An antibody Fv against the molybdopterin synthase sulfur carrier subunit

A surface that mixes aromatic and aliphatic side chains with carboxylates poses a chemical problem: a binder must cover the nonpolar parts without stranding the polar ones away from water. The target here is such a surface on the molybdopterin synthase sulfur carrier subunit of Roseovarius. All structures and binding outcomes below come from computation, and none has been checked by experiment.

Target sequence: MVQVRIWGSLASATDDQTEVEIEAGTLRELLDGLAEKYPGLKPQLDRGVSVAIDGKVYNDSWFTPIQPDSEVVLLARLRGG

Starting Fv: VH: DVQLQESGPGLVKPSQSLSLTCSVTGYSIARNYSWNWIRQFPGNKLEWMGYINARGGTYYNPSLKNRVSITRDTSKNQFFLKLNSVTAEDTARYYCTRFKFGLDYWGQGTLVTVSA VL: DIVMTQSQKFMSTSVGDRVSITCKASQNVLDLFAWYQQKPGQSPKLLIYSASTRYTGVPDRFTGSGSGTDFTLTINNMKSEDLADYFCQQGLRRYPTFGAGTKLELK

Backbone model:
């Protein structure tokens, strides 16, 4: 399970939870898991999001590995929106 | 509506442990967010010590190494700081805070002096 | 470690002035950035989060700007109750770090 911080207005689509758990080993699996668990995120995920993993930002790197202890932040694209 | 309040001894002898309680009203510490301990030294420098999240997961400032632990009692809606092997350099005002997208609620802070 | 640098320790100002306080992060922190105000004898108070969003109850004369590494807090029409210490903070990592603070003083 990976702990994901949900930043800003995205939290309204995760039942106002600012931290959630998703089973994932890659960025693709993380985004797919988020969309499955929180269908309200799908519009934002389709428009595009940024994911910070251990302080490094990824926008499109689907196969980027994620470790169970990674610090993961989901935020709206355009660097805040 | 959300309030945090620190309590605990204001004077601790060197080499002993500092123990503080944060009592929270108006929001369950088990519902959401991270629940943090931050201290402010003479000279106003702020240092994050660690947090406990809504699921009980703990994360600590590496510079404090094995000296710090954070626990909670969800039935009393309280979380606790323990700092071991204190020295005069641990003299500071200790705050408990909540982090949402910033540290949006702070207690009043409690001064802890480490002195023989 | 992400170092937050507030290069001005003190700033002299007058009531009615426009004041700008700067903070530089040692790496890109996106908009995961906050400003705090601390008056003597009080706890810090959140002013701005997400770099530019005012926290509830914060007057609109306080404006946050910037992203990435360079951030600015601007106070338009400075008032005497705005004399305080101001701290910046990055929230990109679980290990947040703070600037050393900027103290606003009267000329």
């Amino acid at each position: 399970m990976v702990q994901v911080r949900i930043w800003g207005s995205l939290a309204s689509a995760t039942d106002d939870q600012t931290e959630v758990e998703i089973e994932a080993g890659t960025l693709r699996e993380l985004l797919d898991g988020l969309a499955e668990k929180y269908p309200g995120l799908k519009p934002q995920l389709d428009r595009g999001v940024s994911v910070a993993i251990d302080g490094k930002v990824y926008n499109d790197s689907w196969f980027t590995p994620i470790q169970p202890d990674s610090e993961v932040v989901l935020l709206a694209r355009l660097r805040g929106g | 509506d959300v309030q945090l309040q620190e309590s605990g001894p204001g004077l601790v002898k060197p080499s002993q442990s500092l123990s503080l309680t944060c009592s929270v009203t108006g929001y369950s510490i088990a519902r959401n967010y991270s629940w943090n301990w931050i201290r402010q030294f003479p000279g106003n420098k702020l240092e994050w010590m660690g947090y406990i999240n809504a699921r009980g997961g703990t994360y600590y400032n590496p510079s404090l190494k094995n000296r710090v632990s954070i626990t909670r009692d969800t039935s009393k809606n309280q979380f606790f700081l323990k700092l071991n092997s204190v020295t005069a350099e641990d003299t500071a005002r200790y705050y408990c805070t909540r982090f949402k997208f910033g540290l949006d609620y702070w207690g009043q802070g409690t001064l802890v002096t480490v002195s023989a | 470690d992400i170092v937050m640098t507030q290069s001005q320790k003190f700033m002299s100002t007058s009531v009615g002035d426009r004041v700008s306080i700067t903070c530089k992060a040692s790496q890109n922190v996106l908009d995961l950035f906050a400003w705090y105000q601390q008056k003597p004898g009080q706890s810090p108070k959140l002013l701005i989060y997400s770099a530019s969003t005012r926290y509830t109850g914060v007057p609109d004369r306080f404006t946050g700007s910037g992203s990435g590494t360079d951030f600015t807090l601007t106070i338009n029409n400075m008032k005497s109750e705005d004399l305080a210490d101001y701290f910046c903070q990055q929230g990109l990592r679980r290990y947040p770090t703070f600037g050393a603070g900027t103290k606003l003083e009267l000329k």

Antibody residues carry H: (heavy) or L: (light) and are numbered sequentially along each chain; unprefixed residues belong to the target. The starting design is the first lead.

Trial 1 combines H:Y51L + H:K100W + L:D31P + L:R94K. H:Tyr51 grazes Glu19, H:Lys100 and L:Asp31 graze Trp7, and L:Arg94 packs against Glu71 and hydrogen-bonds to it through its own backbone. The variant is far less likely to bind, by the model. No reliable pose emerges, so the cause cannot be traced.

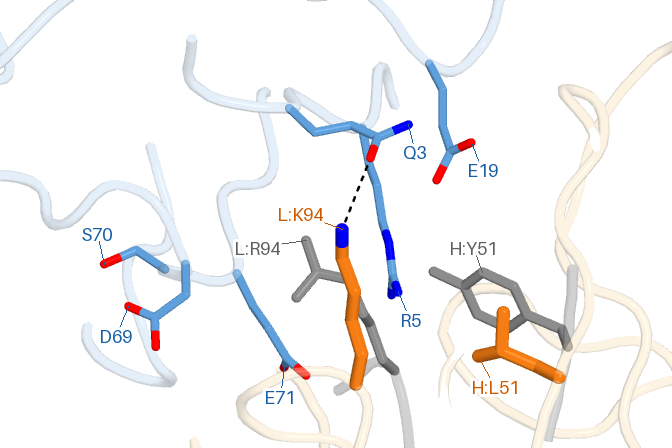
L:R94K and H:Y51L are shown with Arg5, Glu19 and Glu71, with old side chains gray, new ones orange and target residues blue. Each close-up shows one of several predicted models, with close polar atoms joined by dashes; the text goes by what most predictions agree on, which may be fewer bonds.

In trial 2, H:F101S + L:R93N replaces a ring lying against Trp7, Gly8 and Thr18 and an arginine that packs on Asp54 and pairs with Glu71. It ranks far worse. The pose is again uncertain; losing the ring, the salt bridge or both may be responsible.

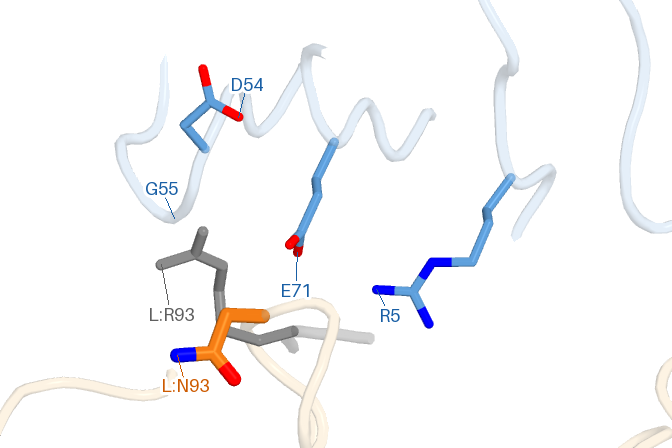
L:R93N is shown near Asp54, Gly55 and Glu71, with the variant overlaid on the earlier pose.

Trial 3 is L:G91A, at a CDR-L3 glycine whose backbone hydrogen-bonds to Arg5. Predicted affinity is much higher, and the variant becomes the current lead. The bond persists, the new methyl meets Trp7, and L:Arg93 gains contact with Gly55. The methyl probably fills space beside the indole and may also steady the loop.

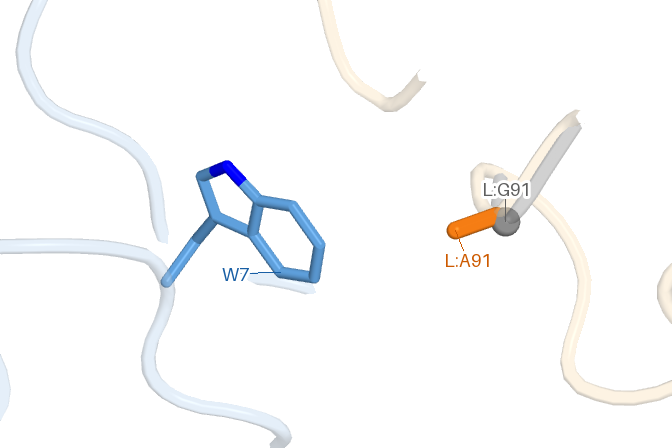
L:G91A is shown with Trp7.

Trial 4 tests H:N32T. The asparagine hydrogen-bonds to the backbone of Asp16 and Thr18, makes a further bond to Thr18, and rests against Gln17. The variant is predicted to bind worse. Threonine keeps only the Gln17 contact, perhaps because its branched side chain cannot aim its hydroxyl at the backbone.

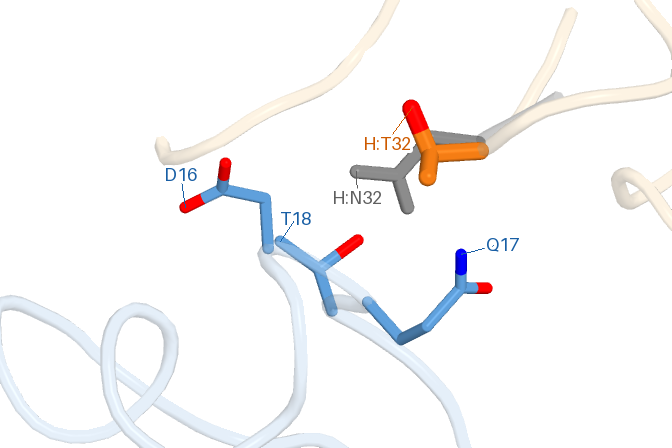
H:N32T is shown with Asp16, Gln17 and Thr18.

Trial 5, L:L32E, changes a leucine lying against Trp7 and Leu75. Predicted affinity is far lower, and the model finds no convincing pose. Burying a carboxylate against these nonpolar groups would probably be costly.

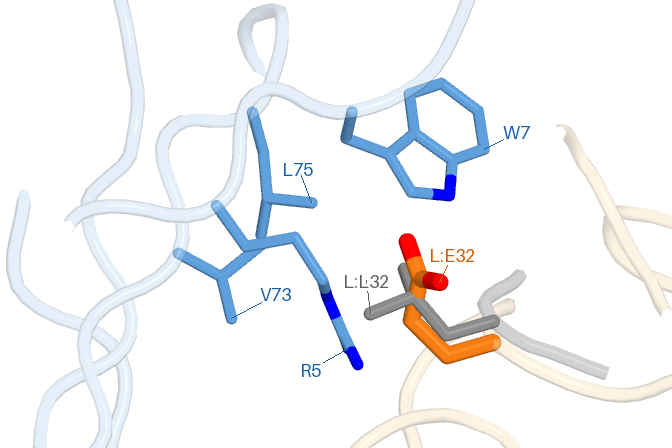
L:L32E is shown with Trp7, Val73 and Leu75.

Trial 6 revisits both sites with H:N32S + L:L32M, replacing the asparagine bonded to Asp16 and Thr18 and the leucine on Trp7 and Leu75. The pair ranks better and is carried forward. Serine preserves the bonds to the target backbone, and methionine extends the packing to Val73, although L:Ser50 loses its hydrogen bond to Trp7. The longer, flexible side chain may suit this patch, but neither mutation is tested alone.

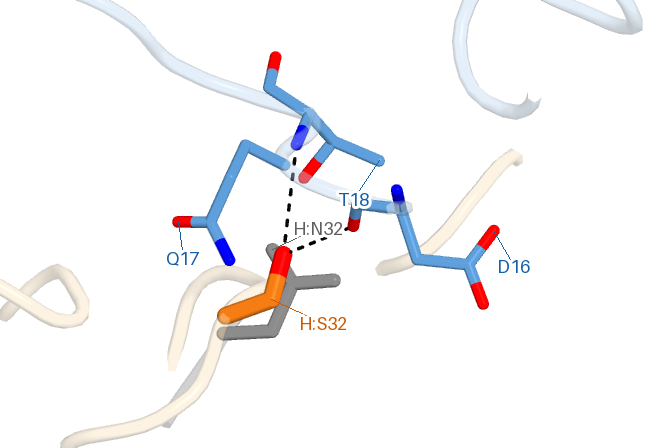
H:N32S is shown with Asp16, Gln17 and Thr18.

Trial 7 makes H:S32N + H:R55S + L:M32I + L:L92F. H:Ser32 bonds to the target backbone, while H:Arg55 bonds to Gln3 and the Glu19 backbone and pairs with Glu21. L:Met32 covers Trp7, Val73 and Leu75, and L:Leu92 touches Gly55 and bonds to Arg5 through its backbone. The result is predicted to bind much worse. Asparagine regains its extra Thr18 bond and phenylalanine reaches Ala52, but H:Ser55 hardly meets the target, isoleucine misses Val73, and L:Ala91 leaves Trp7. The lost arginine network is a plausible contributor.

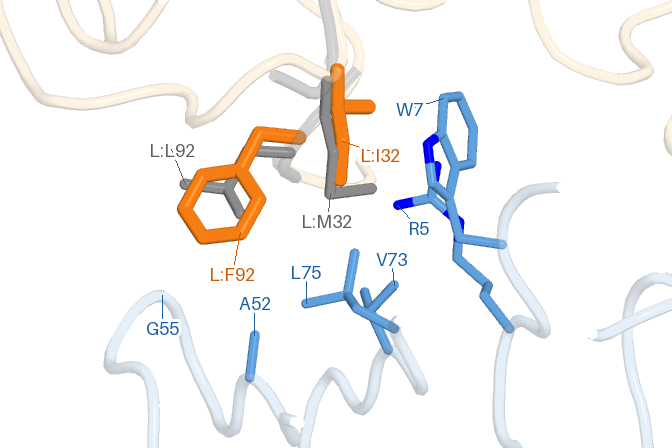
L:L92F and L:M32I are shown with Trp7, Ala52, Gly55, Val73 and Leu75.

Trial 8 is H:R31W + H:S32Y + H:R55S + L:A91L. H:Arg31 engages Asp15 and Gln17, H:Ser32 the Asp16 and Thr18 backbone, H:Arg55 Gln3, Glu19 and Glu21, and L:Ala91 Arg5 and Trp7. By the model, binding is far less likely. Tryptophan and serine make no lasting contact, tyrosine bonds to the Asp15 backbone instead, and H:Phe101 slips off Trp7 and Thr18. Leucine keeps the alanine's contacts, so the damage seems to lie mainly on the heavy-chain side.

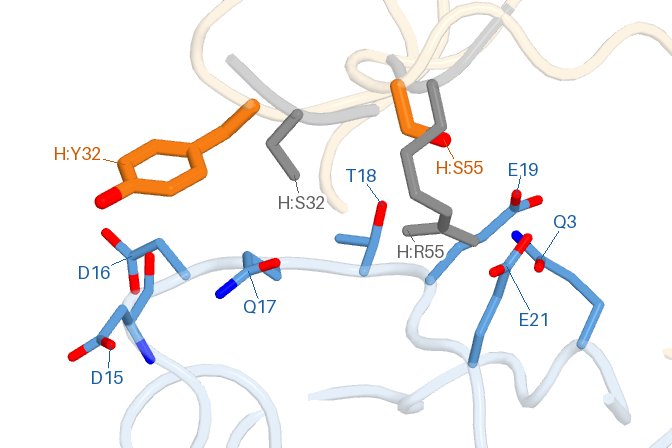
H:S32Y and H:R55S are shown with Gln3, Asp15 to Glu19, and Glu21.

Trial 9 introduces H:S32R + H:F99L + H:F101V + L:D31Y. The serine bonds to Asp16 and Thr18, both phenylalanines pack on Trp7, and L:Asp31 skims Trp7 and Leu75. This variant ranks much worse. Arginine pairs with Asp16 but gives up the serine's backbone bonds, and leucine and valine largely abandon Trp7. Tyrosine packs on Trp7, Leu75 and Leu78 and bonds to the Ala76 backbone, which apparently cannot compensate.

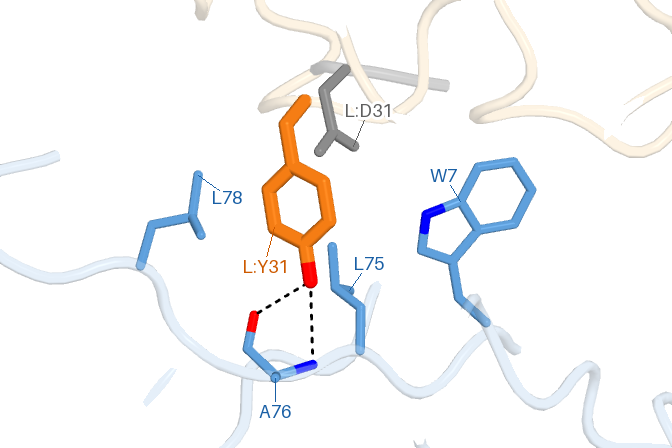
L:D31Y is shown with Trp7, Leu75, Ala76 and Leu78.

In trial 10, H:F101M + L:D31W exchanges the ring on Trp7, Gly8 and Thr18 and the aspartate at the edge of Trp7 and Leu75. Predicted affinity is lower. Tryptophan packs on Leu75, while methionine retains Trp7 and Gly8 but not Thr18. A flexible chain may span this surface less well than a flat ring.

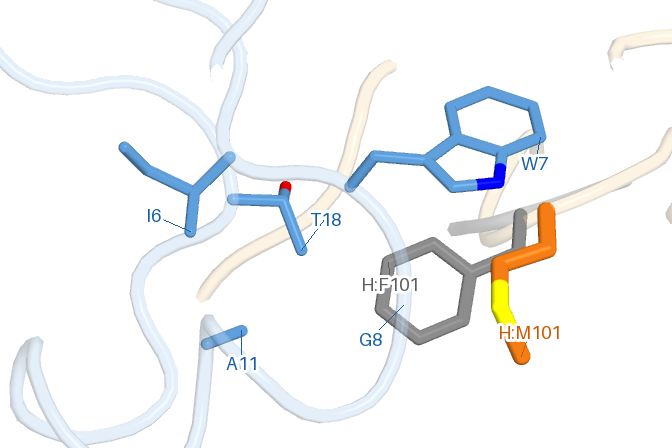
H:F101M is shown with Trp7, Gly8, Ala11 and Thr18.

Trial 11, H:N53E + L:M32I, alters an asparagine hydrogen-bonded to Glu19 and the methionine on Trp7, Val73 and Leu75. The model makes it less likely to bind. The new glutamate sits close to Glu19 and Glu21, where repulsion is expected. Isoleucine again misses Val73 and L:Ala91 again leaves Trp7, so either mutation could contribute.

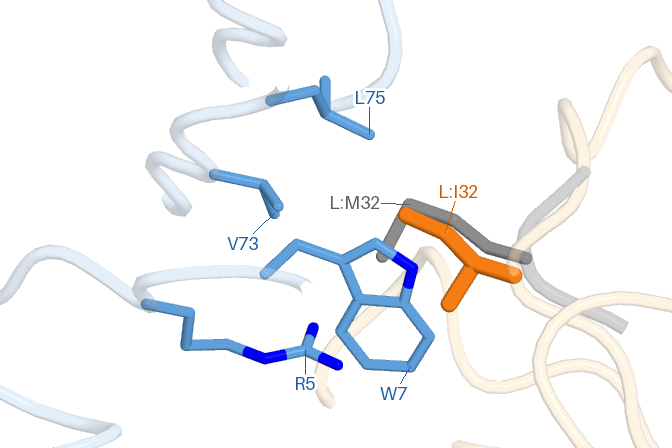
L:M32I is shown with Trp7, Val73 and Leu75.

Trial 12 pairs H:G57K + L:L92F. The glycine has no stable contact, and the leucine meets Arg5 and Gly55. The variant is predicted to bind better and takes over as the current lead. Lysine packs on Gln3, phenylalanine adds Ala52, and L:Arg94 gains a salt bridge to Glu19. Both mutations enlarge the covered surface, which may explain the gain. L:L92F thus need not have caused the loss in trial 7.

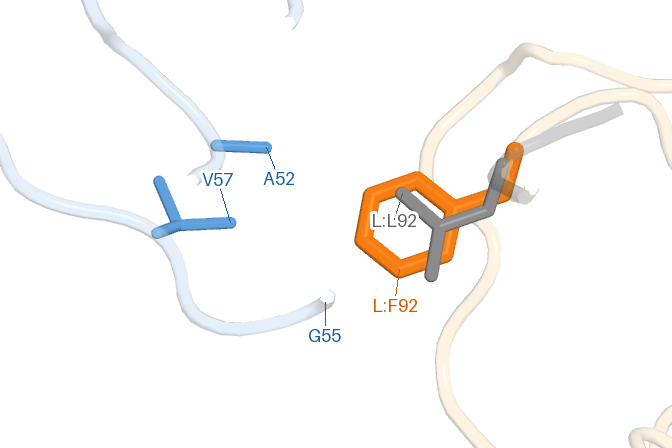
L:L92F is shown with Ala52, Gly55 and Val57.

Trial 13 is H:K100S, at a lysine that only brushes Trp7 and Thr18. Predicted affinity is essentially unchanged, and the mutation is not kept. Serine is similarly peripheral, suggesting that this side chain matters little, although bonds from H:Tyr33 to Asp16 and H:Asn53 to Glu19 disappear.

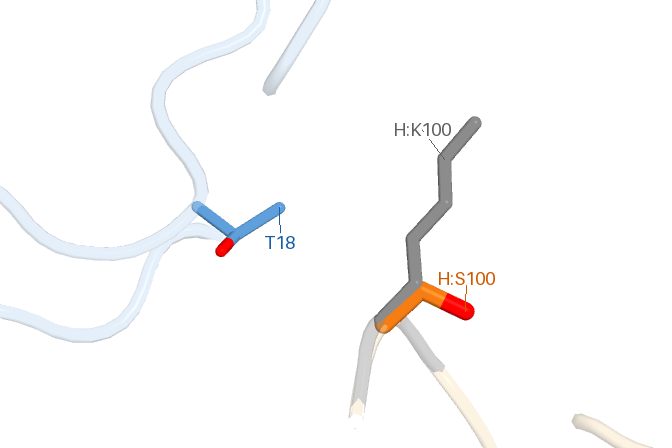
H:K100S is shown with Thr18.

Trial 14 combines H:S34N + H:K100S + L:A91V + L:Y95P. H:Ser34 and L:Tyr95 make no steady contact, H:Lys100 is marginal, and L:Ala91 now offers only its backbone bond to Arg5. The variant ranks better, and all four mutations are carried forward. Asparagine hydrogen-bonds to Glu19, and valine restores packing on Trp7. L:Arg93 gains a bond to the Asp54 backbone, and L:Arg94 moves its salt bridge to Glu71. H:Ser100 and L:Pro95 stay off the target, though proline may shape the loop; the credit cannot be divided.

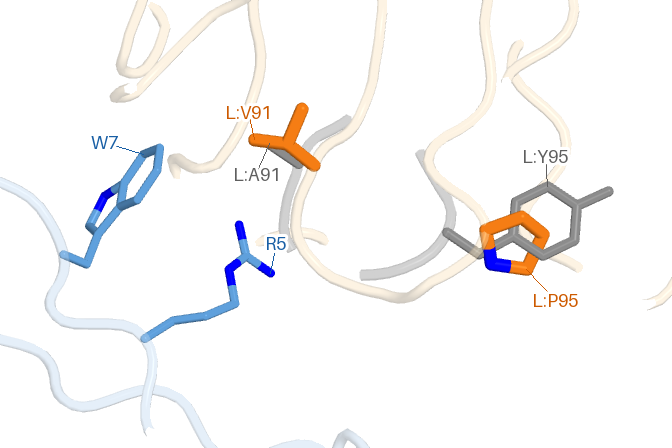
L:A91V and L:Y95P are shown with Arg5 and Trp7.

In trial 15, H:Y51S + L:F92R replaces a tyrosine that now packs against and bonds to Glu19, and the ring on Ala52 and Gly55. Predicted affinity is much lower. Serine loses Glu19, and arginine trades the ring's packing for a bond to the Gly55 backbone, while L:Leu30 leaves Leu75. Losing aromatic cover at either site could account for this.

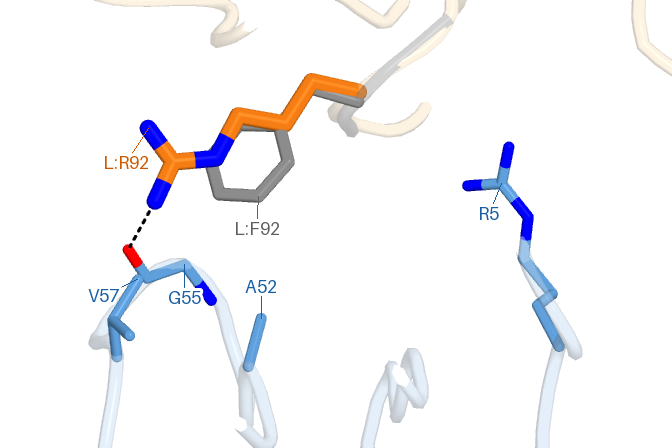
L:F92R is shown with Arg5, Ala52, Gly55 and Val57.

Trial 16 makes H:F99Y + H:F101L + L:S50I + L:F92M. H:Phe99 and L:Ser50 now lie at the fringe of Trp7, H:Phe101 covers Trp7, Gly8 and Thr18, and L:Phe92 covers Ala52 and Gly55. It is predicted to bind worse. Tyrosine remains marginal and isoleucine gains Trp7, but leucine loses Thr18 and methionine loses Ala52. The two removed rings probably outweigh the added packing.

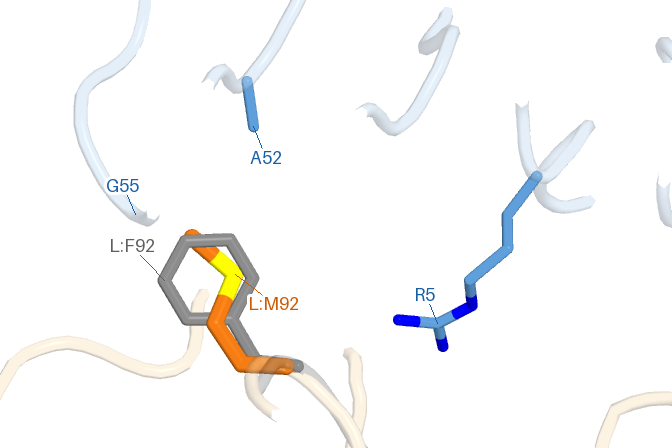
L:F92M is shown with Arg5, Ala52 and Gly55.

Trial 17, H:R31Q, changes an arginine that pairs with Asp15 and bonds to Gln17 through its backbone. It ranks about the same, and the current lead stands. The backbone bond survives and H:Phe101 gains Ala11. The lost salt bridge may be worth little, or may be offset by that packing.

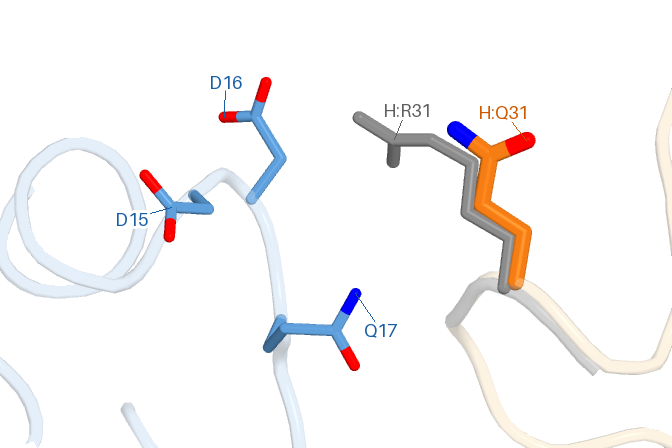
H:R31Q is shown with Asp15, Asp16 and Gln17.

The best design overall is that of trial 14, which has a confidently modelled interface and is predicted to bind far better than the start. It carries H:N32S + H:S34N + H:G57K + H:K100S + L:L32M + L:G91V + L:L92F + L:Y95P.

Final Fv: VH: DVQLQESGPGLVKPSQSLSLTCSVTGYSIARSYNWNWIRQFPGNKLEWMGYINARGKTYYNPSLKNRVSITRDTSKNQFFLKLNSVTAEDTARYYCTRFSFGLDYWGQGTLVTVSA VL: DIVMTQSQKFMSTSVGDRVSITCKASQNVLDMFAWYQQKPGQSPKLLIYSASTRYTGVPDRFTGSGSGTDFTLTINNMKSEDLADYFCQQVFRRPPTFGAGTKLELK

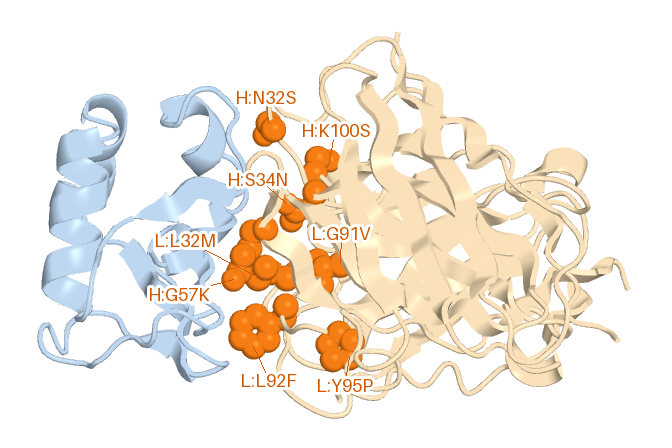
The final complex is shown with the target pale blue, the binder pale orange and side chains that differ from the start as orange spheres.

The predictions favor a nonpolar enclosure around Trp7, with an aromatic ring at H:101, methionine at L:32 reaching Val73, and alanine or valine rather than glycine at L:91. Phenylalanine at L:92 covers Ala52 and Gly55, while the backbones of L:91 and L:92 bond to Arg5. On the polar flanks, they favor serine or asparagine at H:32 to meet the Asp16 and Thr18 backbone, and hydrogen-bond donors at H:34, H:51, H:53 and H:55 around Glu19. The best design also has lysine at H:57 against Gln3 and arginines at L:93 and L:94 facing Glu71. H:31 tolerates glutamine and H:100 serine.

The predictions disfavor a carboxylate at L:32 and threonine at H:32. On weaker evidence from combined mutations, they also argue against bulky residues at H:32, an acid near Glu19 and Glu21, shortening H:Tyr51 or H:Arg55, and giving up the rings at H:101 and L:92.